# Nanobody Substitutions Against a Pseudomonas Galactosyldiacylglycerol Synthase

The target was galactosyldiacylglycerol synthase from Pseudomonas.

Target sequence: MNHSIMGVVPDEDFASFEEALPLSTQELMEIMGWEKLQDCVFDYLLTEEQVSEIEDATGQKMPPHLNLFLTSHE

Starting nanobody, numbered sequentially along the chain: QVQLVESGGGLVQAGGSLRLSCAASGFTSSDRIMAWFRRAPGKEREFVAAIKLYDGSTFYTDSVKGRFTISRDHAKNTVSLQMNSLRPEDTAVYYCATWDYYRQEFYWGQGTRVTVSA

In silico complex, binder last:
């Protein structure tokens, strides 16, 4: 399972930012509060807290002022 | 408000096939994934398959991989589940669902019953 964060300017439909997340699905379960592994198949609008946790875990810095989504692909 | 109507359920012998359909209306921009879940008697509702509407990527639970295929028809706003090589353990009420990423909620159809006899 490959995880990515996508950034979209508010009121737009196209991603203006996309970055792979070097995190396991298990690590994301803890950040996202998922109860089941299959919850990773859906897309999630990230909260400010979740973004901060991802930045802390990966060392990445996410652009401000975008709607940030967690998405996953096999 | 999204509305989901399932069809195609019925009785079939083991080894047979069924095709379920889900007609959807009232989508918003945050309704980007459609899924099938099922609930067998005495069990919790479980994930079966999903399709991402924006790129067509699909996911399957392990027990149905190679037997079930989720697909969509853009023109009719429908999603289908082709179920082949059916087994008695596939007997369940099958629910179509959409995932709203903004509200982080499922919206559910009424369900369609599938019974697979030995």
């Amino acid at each position: 399972m490959n995880h990515s964060i996508m950034g979209v300017v508010p009121d737009e439909d196209f991603a203006s930012f996309e970055e792979a997340l070097p995190l396991s699905t298990q690590e994301l379960m803890e950040i996202m509060g998922w109860e089941k592994l299959q919850d990773c198949v859906f897309d999630y609008l990230l909260t400010e807290e979740q973004v901060s946790e991802i930045e802390d875990a990966t060392g990445q810095k996410m652009p401000p002022h975008l709607n940030l989504f967690l998405t996953s692909h096999e | 408000q999204v509305q989901l109507v399932e069809s195609g359920g019925g009785l079939v012998q083991a080894g047979g096939s069924l095709r379920l359909s889900c007609a959807a209306s009232g989508f918003t921009s945050s309704d980007r994934i459609m899924a099938w879940f099922r609930r067998a008697p005495g069990k919790e509702r479980e994930f079966v398959a999903a399709i991402k509407l924006y790129d067509g990527s699909t996911f399957y639970t392990d027990s149905v991989k190679g037997r079930f295929t989720i697909s969509r028809d853009h023109a009719k706003n429908t999603v289908s589940l082709q179920m082949n090589s059916l087994r008695p353990e596939d007997t369940a009420v099958y629910y179509c669902a959409t995932w709203d990423y903004y509200r982080q909620e499922f919206y559910w159809g009424q369900g369609t019953r599938v019974t697979v006899s030995a």

Every structure, gain, loss and neutral result described here was estimated by computation, not measured.

## CDR2 and the target's C-terminal end

The first design placed S57F in CDR2, and this variant was predicted to bind less strongly. Serine had only grazed target H73. Phenylalanine rested against it, but binder D55 lost its hydrogen bond to the same histidine. The starting nanobody remained the template, the best design so far and the basis for the next.

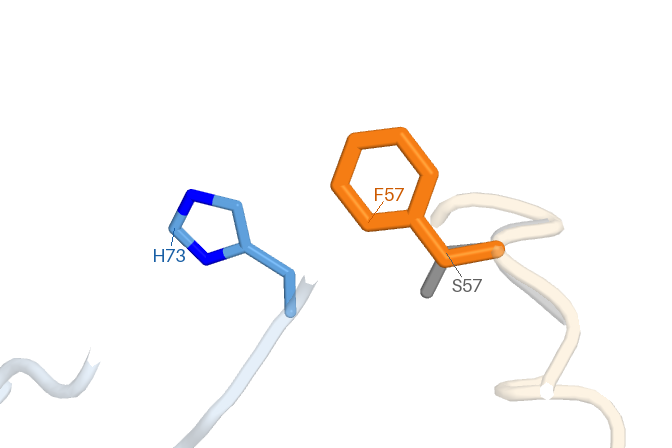
S57F beside target H73, with the old side chain in gray, the new one in orange and the target in blue. In every panel, a dashed line is a polar contact in that particular model; the description keeps to bonds found in a majority of the models.

Introduced together, S57E and F59V were a predicted setback for binding and were dropped. Glutamate hydrogen-bonded to target H73 in place of binder D55. The ring of binder F59 had spanned target M1, V41, H73 and E74, whereas the smaller valine reached only E74. Either change could have been responsible, and new salt bridges elsewhere apparently did not compensate.

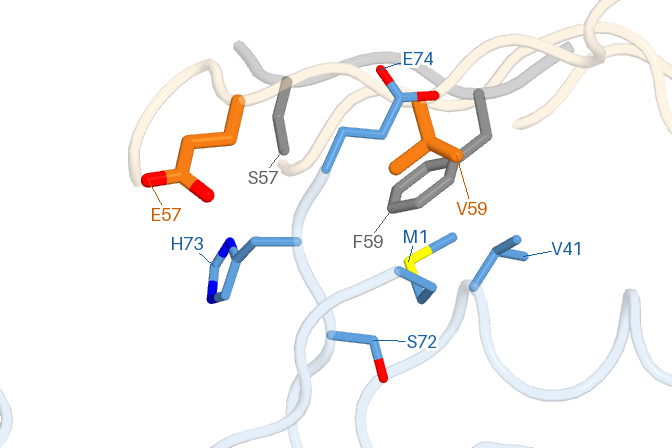
S57E and F59V with target M1, V41, S72, H73 and E74.

## Around target F42 and D43

Against the template, S57Q with W99E was predicted to leave a poorer binder, and neither was kept. In CDR3, W99 had lain against target F42 and Y44, an aromatic surface that probably suits a carboxylate badly. The complex could not be modelled reliably, so the new contacts were unknown.

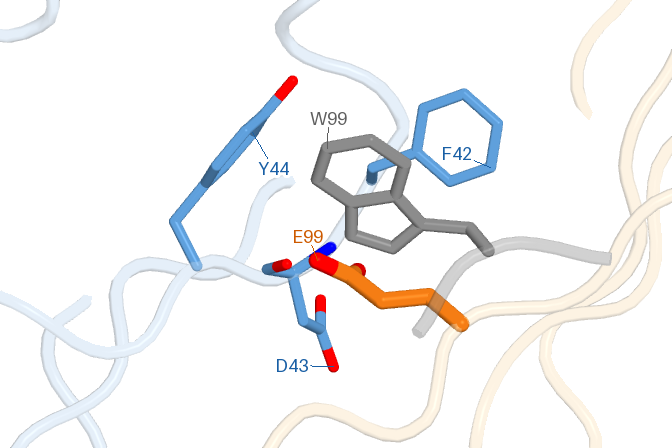
W99E with target F42, D43 and Y44.

The Y54F variant was expected to bind less strongly and was set aside. Removing the hydroxyl from this CDR2 residue eliminated hydrogen bonds to target D43 and T71 and left the ring without a stable partner. Binder D55 also lost its bond to target H73.

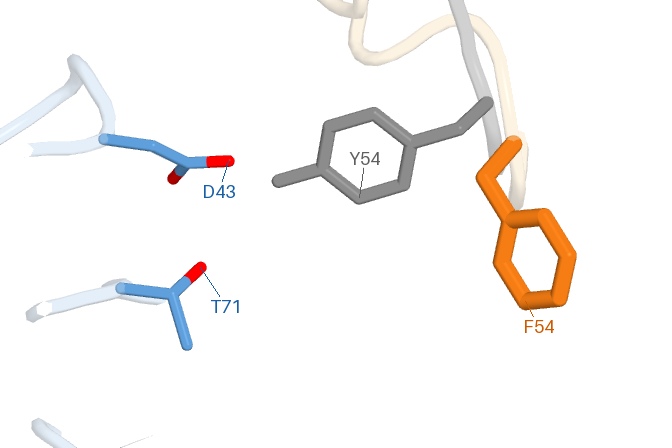
Y54F with target D43 and T71.

Combining I33K in CDR1 with W99L was a computed setback, so the template stood. Both original residues had touched target F42, and the pair plausibly brought charge to that ring while removing hydrophobic cover. No dependable structure emerged to test this reading.

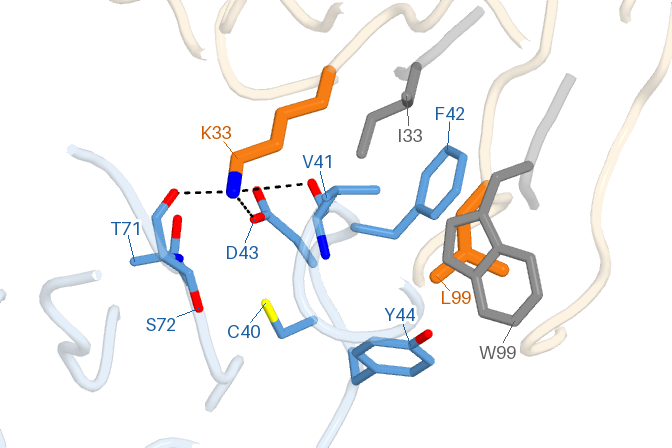
I33K and W99L with the target's C40 to Y44 segment, T71 and S72.

Y101M, in CDR3, was predicted to make the nanobody a better binder. Methionine preserved the tyrosine's contacts with target D43 and F69, and its main chain formed a hydrogen bond with that of target L45. Binder Q104 also settled against target Y44. A flexible side chain may have let the loop sit closer, and this design became the template.

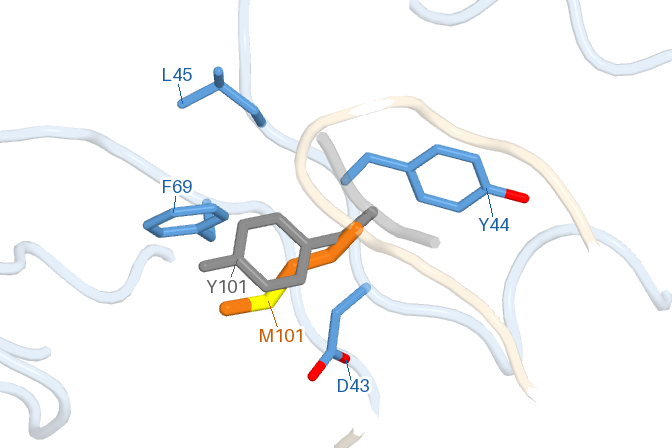
Y101M with target D43, Y44, L45 and F69.

The W99L variant of this template was predicted to bind far less strongly and was discarded. Leucine still touched target F42 but lost Y44 and the hydrogen bond to the D43 backbone. Tryptophan offers both a broad ring and an NH donor, and leucine supplies neither.

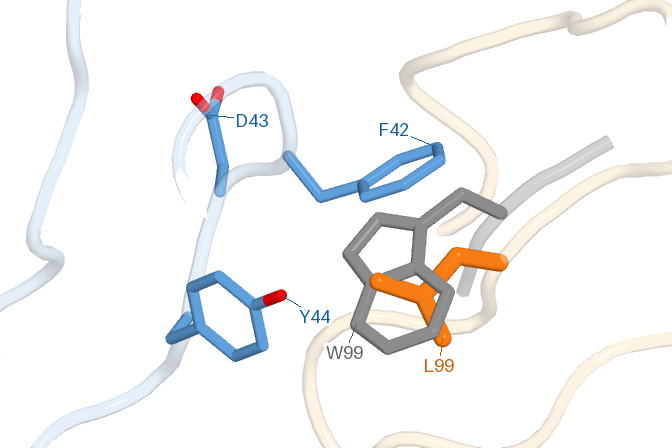
W99L with target F42, D43 and Y44.

Y54K was computed to be a neutral change and was not adopted. Lysine gave up the bonds to target D43 and T71 and only brushed M6 and A15. Binder M101 lost its backbone bond, while binder A35 and Q104 gained contacts that may have compensated. The tyrosine's bonds therefore seemed dispensable in some settings.

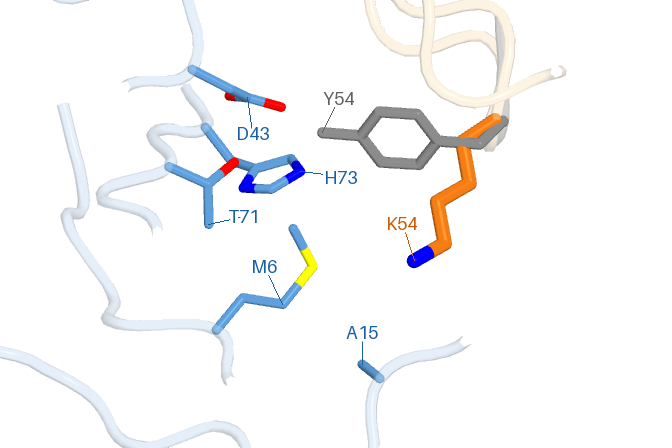
Y54K with target M6, A15, D43, T71 and H73.

## CDR1

Against the template, I33T was predicted to give a better binder. Isoleucine had contacted target F42 and D43, whereas threonine touched only F42. Binder A35 now reached target F42, and binder K52 lay against its salt-bridge partner, target D43. The smaller residue perhaps made room for these neighbors. I33T joined Y101M in the template.

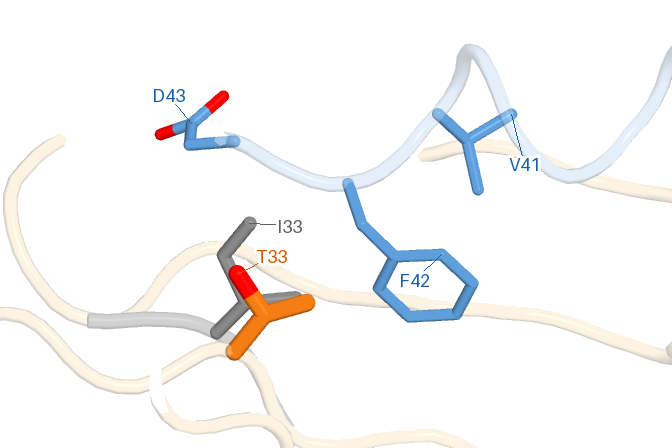
I33T with target V41, F42 and D43.

The D31R variant was expected to bind about as strongly as the template. Aspartate had made no lasting contact, while arginine reached target D13 and hydrogen-bonded to its backbone. Such a peripheral bond may gain little over bonding to water, and D31 stayed.

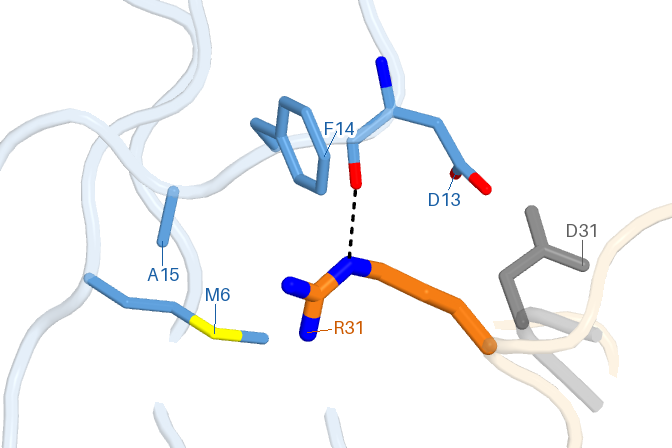
D31R with target M6, D13, F14 and A15.

## The CDR2 and CDR3 surfaces

Together, D55T and Y102F were a large predicted setback and were not retained. Phenylalanine kept the tyrosine's contact with target F69, but threonine lost the aspartate's bond to target H73. Binder Y54 also lost its bonds to target D43 and T71. This pointed toward disruption of CDR2, although neither substitution was tested alone.

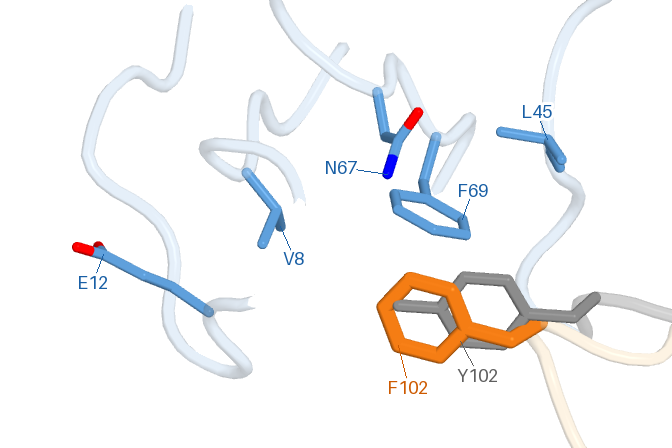
Y102F with target V8, E12, L45, N67 and F69.

W99L, repeated on the template carrying T33, was predicted to leave a much poorer binder. Leucine now touched both target F42 and Y44, but the bond to the D43 backbone was again missing, and binder Y54 lost its own bond to that residue. Hydrophobic contact alone appeared insufficient, and tryptophan stayed.

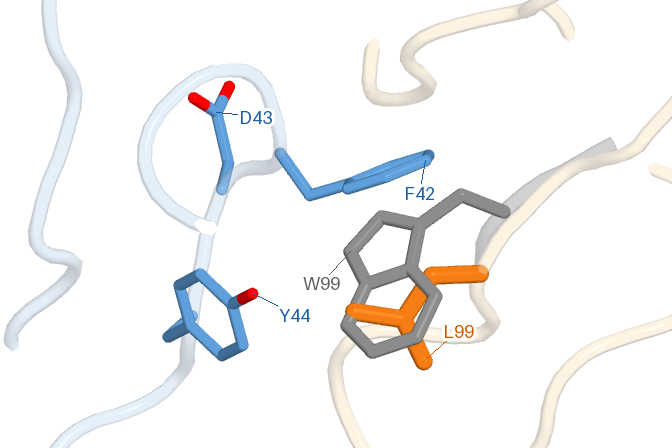
W99L with target F42, D43 and Y44.

The variant combining Y54I with the reversion M101Y was computed to bind far less strongly and was rejected. Isoleucine could not reproduce the bonds to target D43 and T71, and restoring tyrosine at 101 removed the backbone bond to target L45. The reversion undid an earlier gain, but each substitution's share was unresolved.

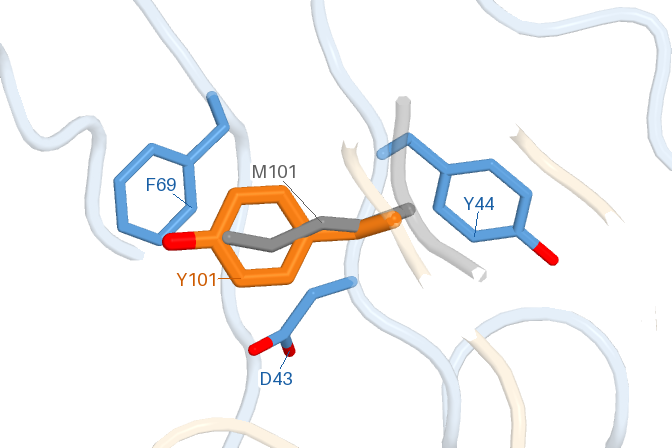
M101Y with target D43, Y44 and F69.

Introduced alone, S57N was a predicted setback, so serine remained. Asparagine turned a glancing contact with target H73 into close packing and a hydrogen bond, while binder K52 lost its packing against target D43. These contacts did not clearly explain the outcome, but as with S57F, more contact with the histidine brought no benefit.

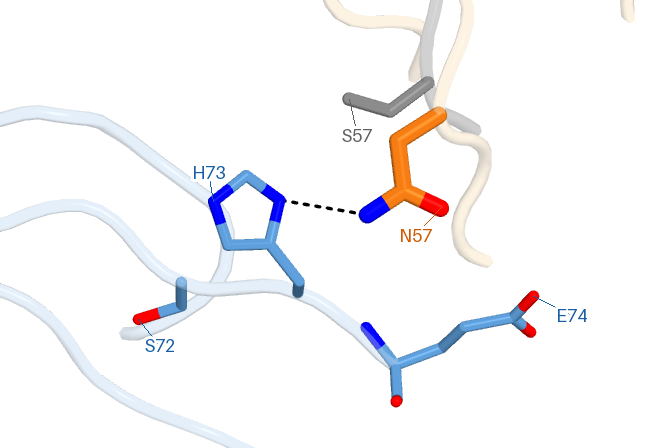
S57N with target S72, H73 and E74.

## CDR3 along target F42, Y44 and F69

Against the template, Y102L with F106W was predicted to yield a much poorer binder, and both were dropped. Leucine kept target F69 and added D13, while tryptophan, like phenylalanine, met target F42. The losses lay in CDR2, where K52 and Y54 each lost an interaction with target D43, and F59 lost target S72. The pair may have shifted the nanobody's seating.

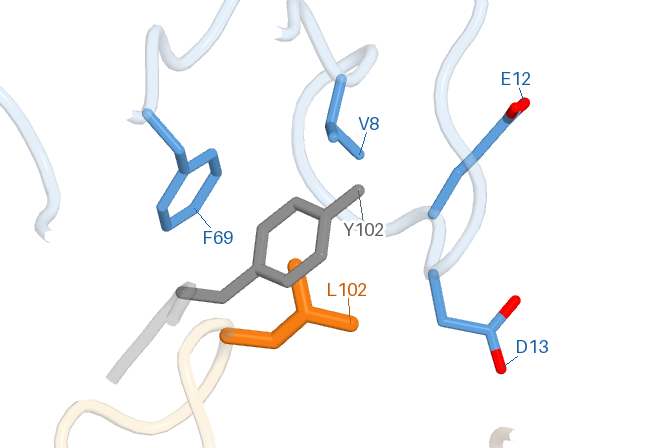
Y102L with target V8, E12, D13 and F69, the old binder superimposed on the new pose.

The variant with Q104L and F106L was predicted to bind more strongly. Position 104 lost its hydrogen bond to the target L45 backbone but stayed against Y44. Position 106 kept target F42, although binder F47 lost touch with it. Leucines plausibly suited these aromatic partners, but the contacts gave no clear reason for the gain. Both substitutions entered the template, with their separate effects unknown.

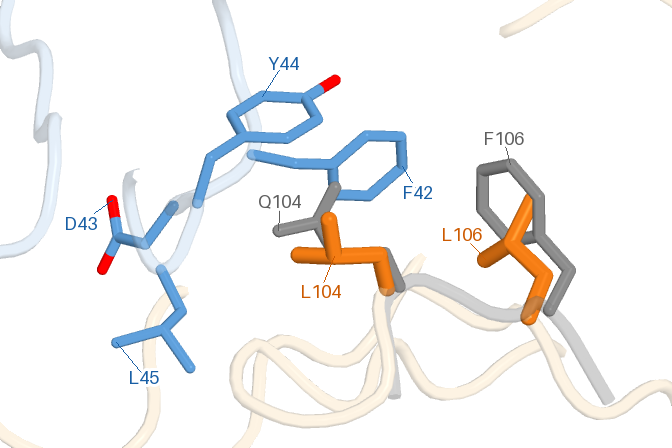
Q104L and F106L with target F42, D43, Y44 and L45.

On this template, Y102W was a neutral change for predicted binding. The larger ring kept target F69 and also reached N67, apparently adding little of value, so tyrosine was retained.

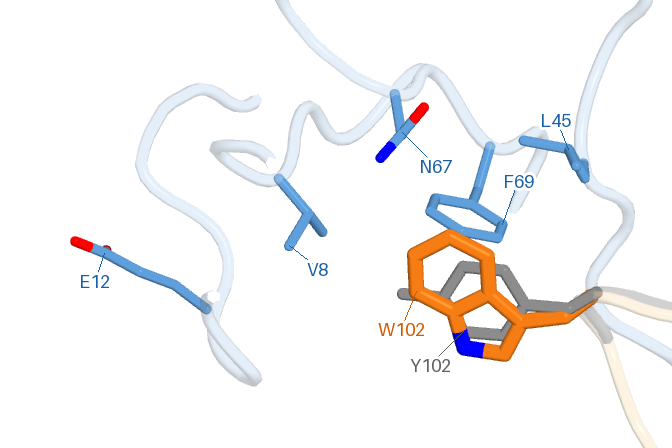
Y102W with target V8, E12, L45, N67 and F69.

## CDR2 along target T71 to E74

K52G was predicted to leave the nanobody a far poorer binder and was not kept. Lysine had formed a salt bridge with target D43 and hydrogen bonds to T71 and the S72 backbone. Glycine made none of these, and binder Y54 and D55 lost their bonds too, suggesting that the lysine organized the whole polar cluster.

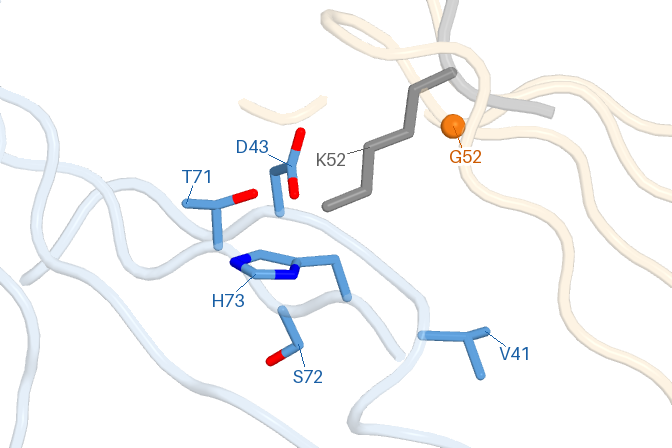
K52G with target V41, D43, T71, S72 and H73.

The variant pairing F59H with Y102L was expected to bind far less strongly, leaving the template unchanged. Histidine kept target M1, V41 and H73 and bonded to the S72 backbone, but lost E74. Leucine left target F69 and merely skimmed L45, while binder M101 lost its backbone bond. Either substitution, or both, could have caused the decline.

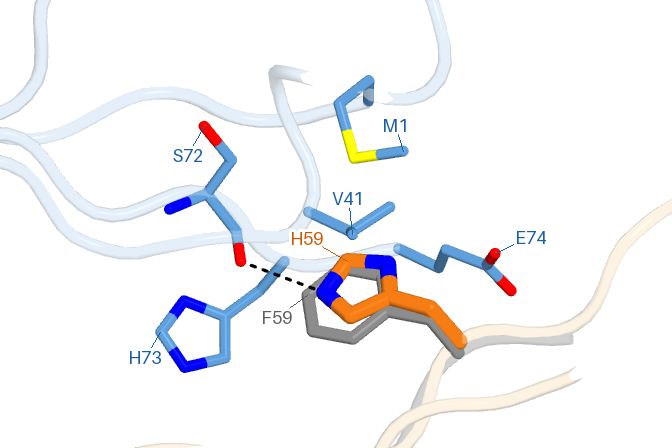
F59H with target M1, V41, S72, H73 and E74.

## The whole interface

The best design carried I33T, Y101M, Q104L and F106L. It was predicted to bind far better than the starting nanobody, with a confidently modelled interface.

Final sequence: QVQLVESGGGLVQAGGSLRLSCAASGFTSSDRTMAWFRRAPGKEREFVAAIKLYDGSTFYTDSVKGRFTISRDHAKNTVSLQMNSLRPEDTAVYYCATWDMYRLELYWGQGTRVTVSA

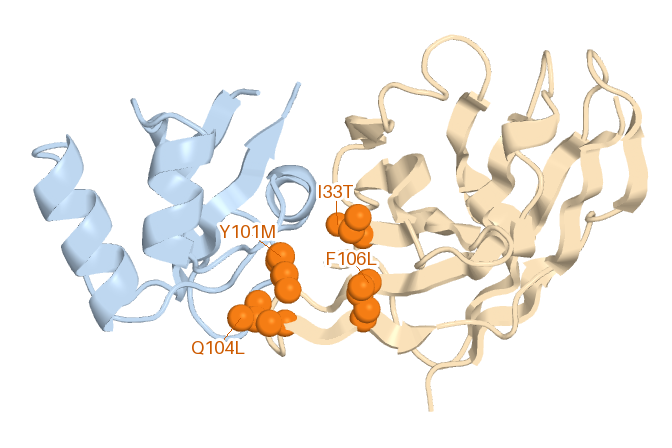
The final complex, with the target in pale blue, the binder in pale orange and side chains that differ from the start as orange spheres.

The predictions favored a largely hydrophobic cover over target F42 and Y44, built around binder W99, which also bonded to the target backbone. Around it, they preferred a small threonine at 33, a flexible methionine at 101 and the leucine pair at 104 and 106. Either tyrosine or tryptophan served at 102, opposite target F69.

Against target D43 and T71 to H73, they favored a positively charged lysine at binder position 52, supported by polar Y54 and D55, with a small serine at 57 and the broad F59 ring alongside. They disfavored removing K52 or W99, enlarging residue 57, or placing a purely nonpolar side chain at 54. Extra contacts at the edge counted for little, especially when the interactions around target D43 were disturbed.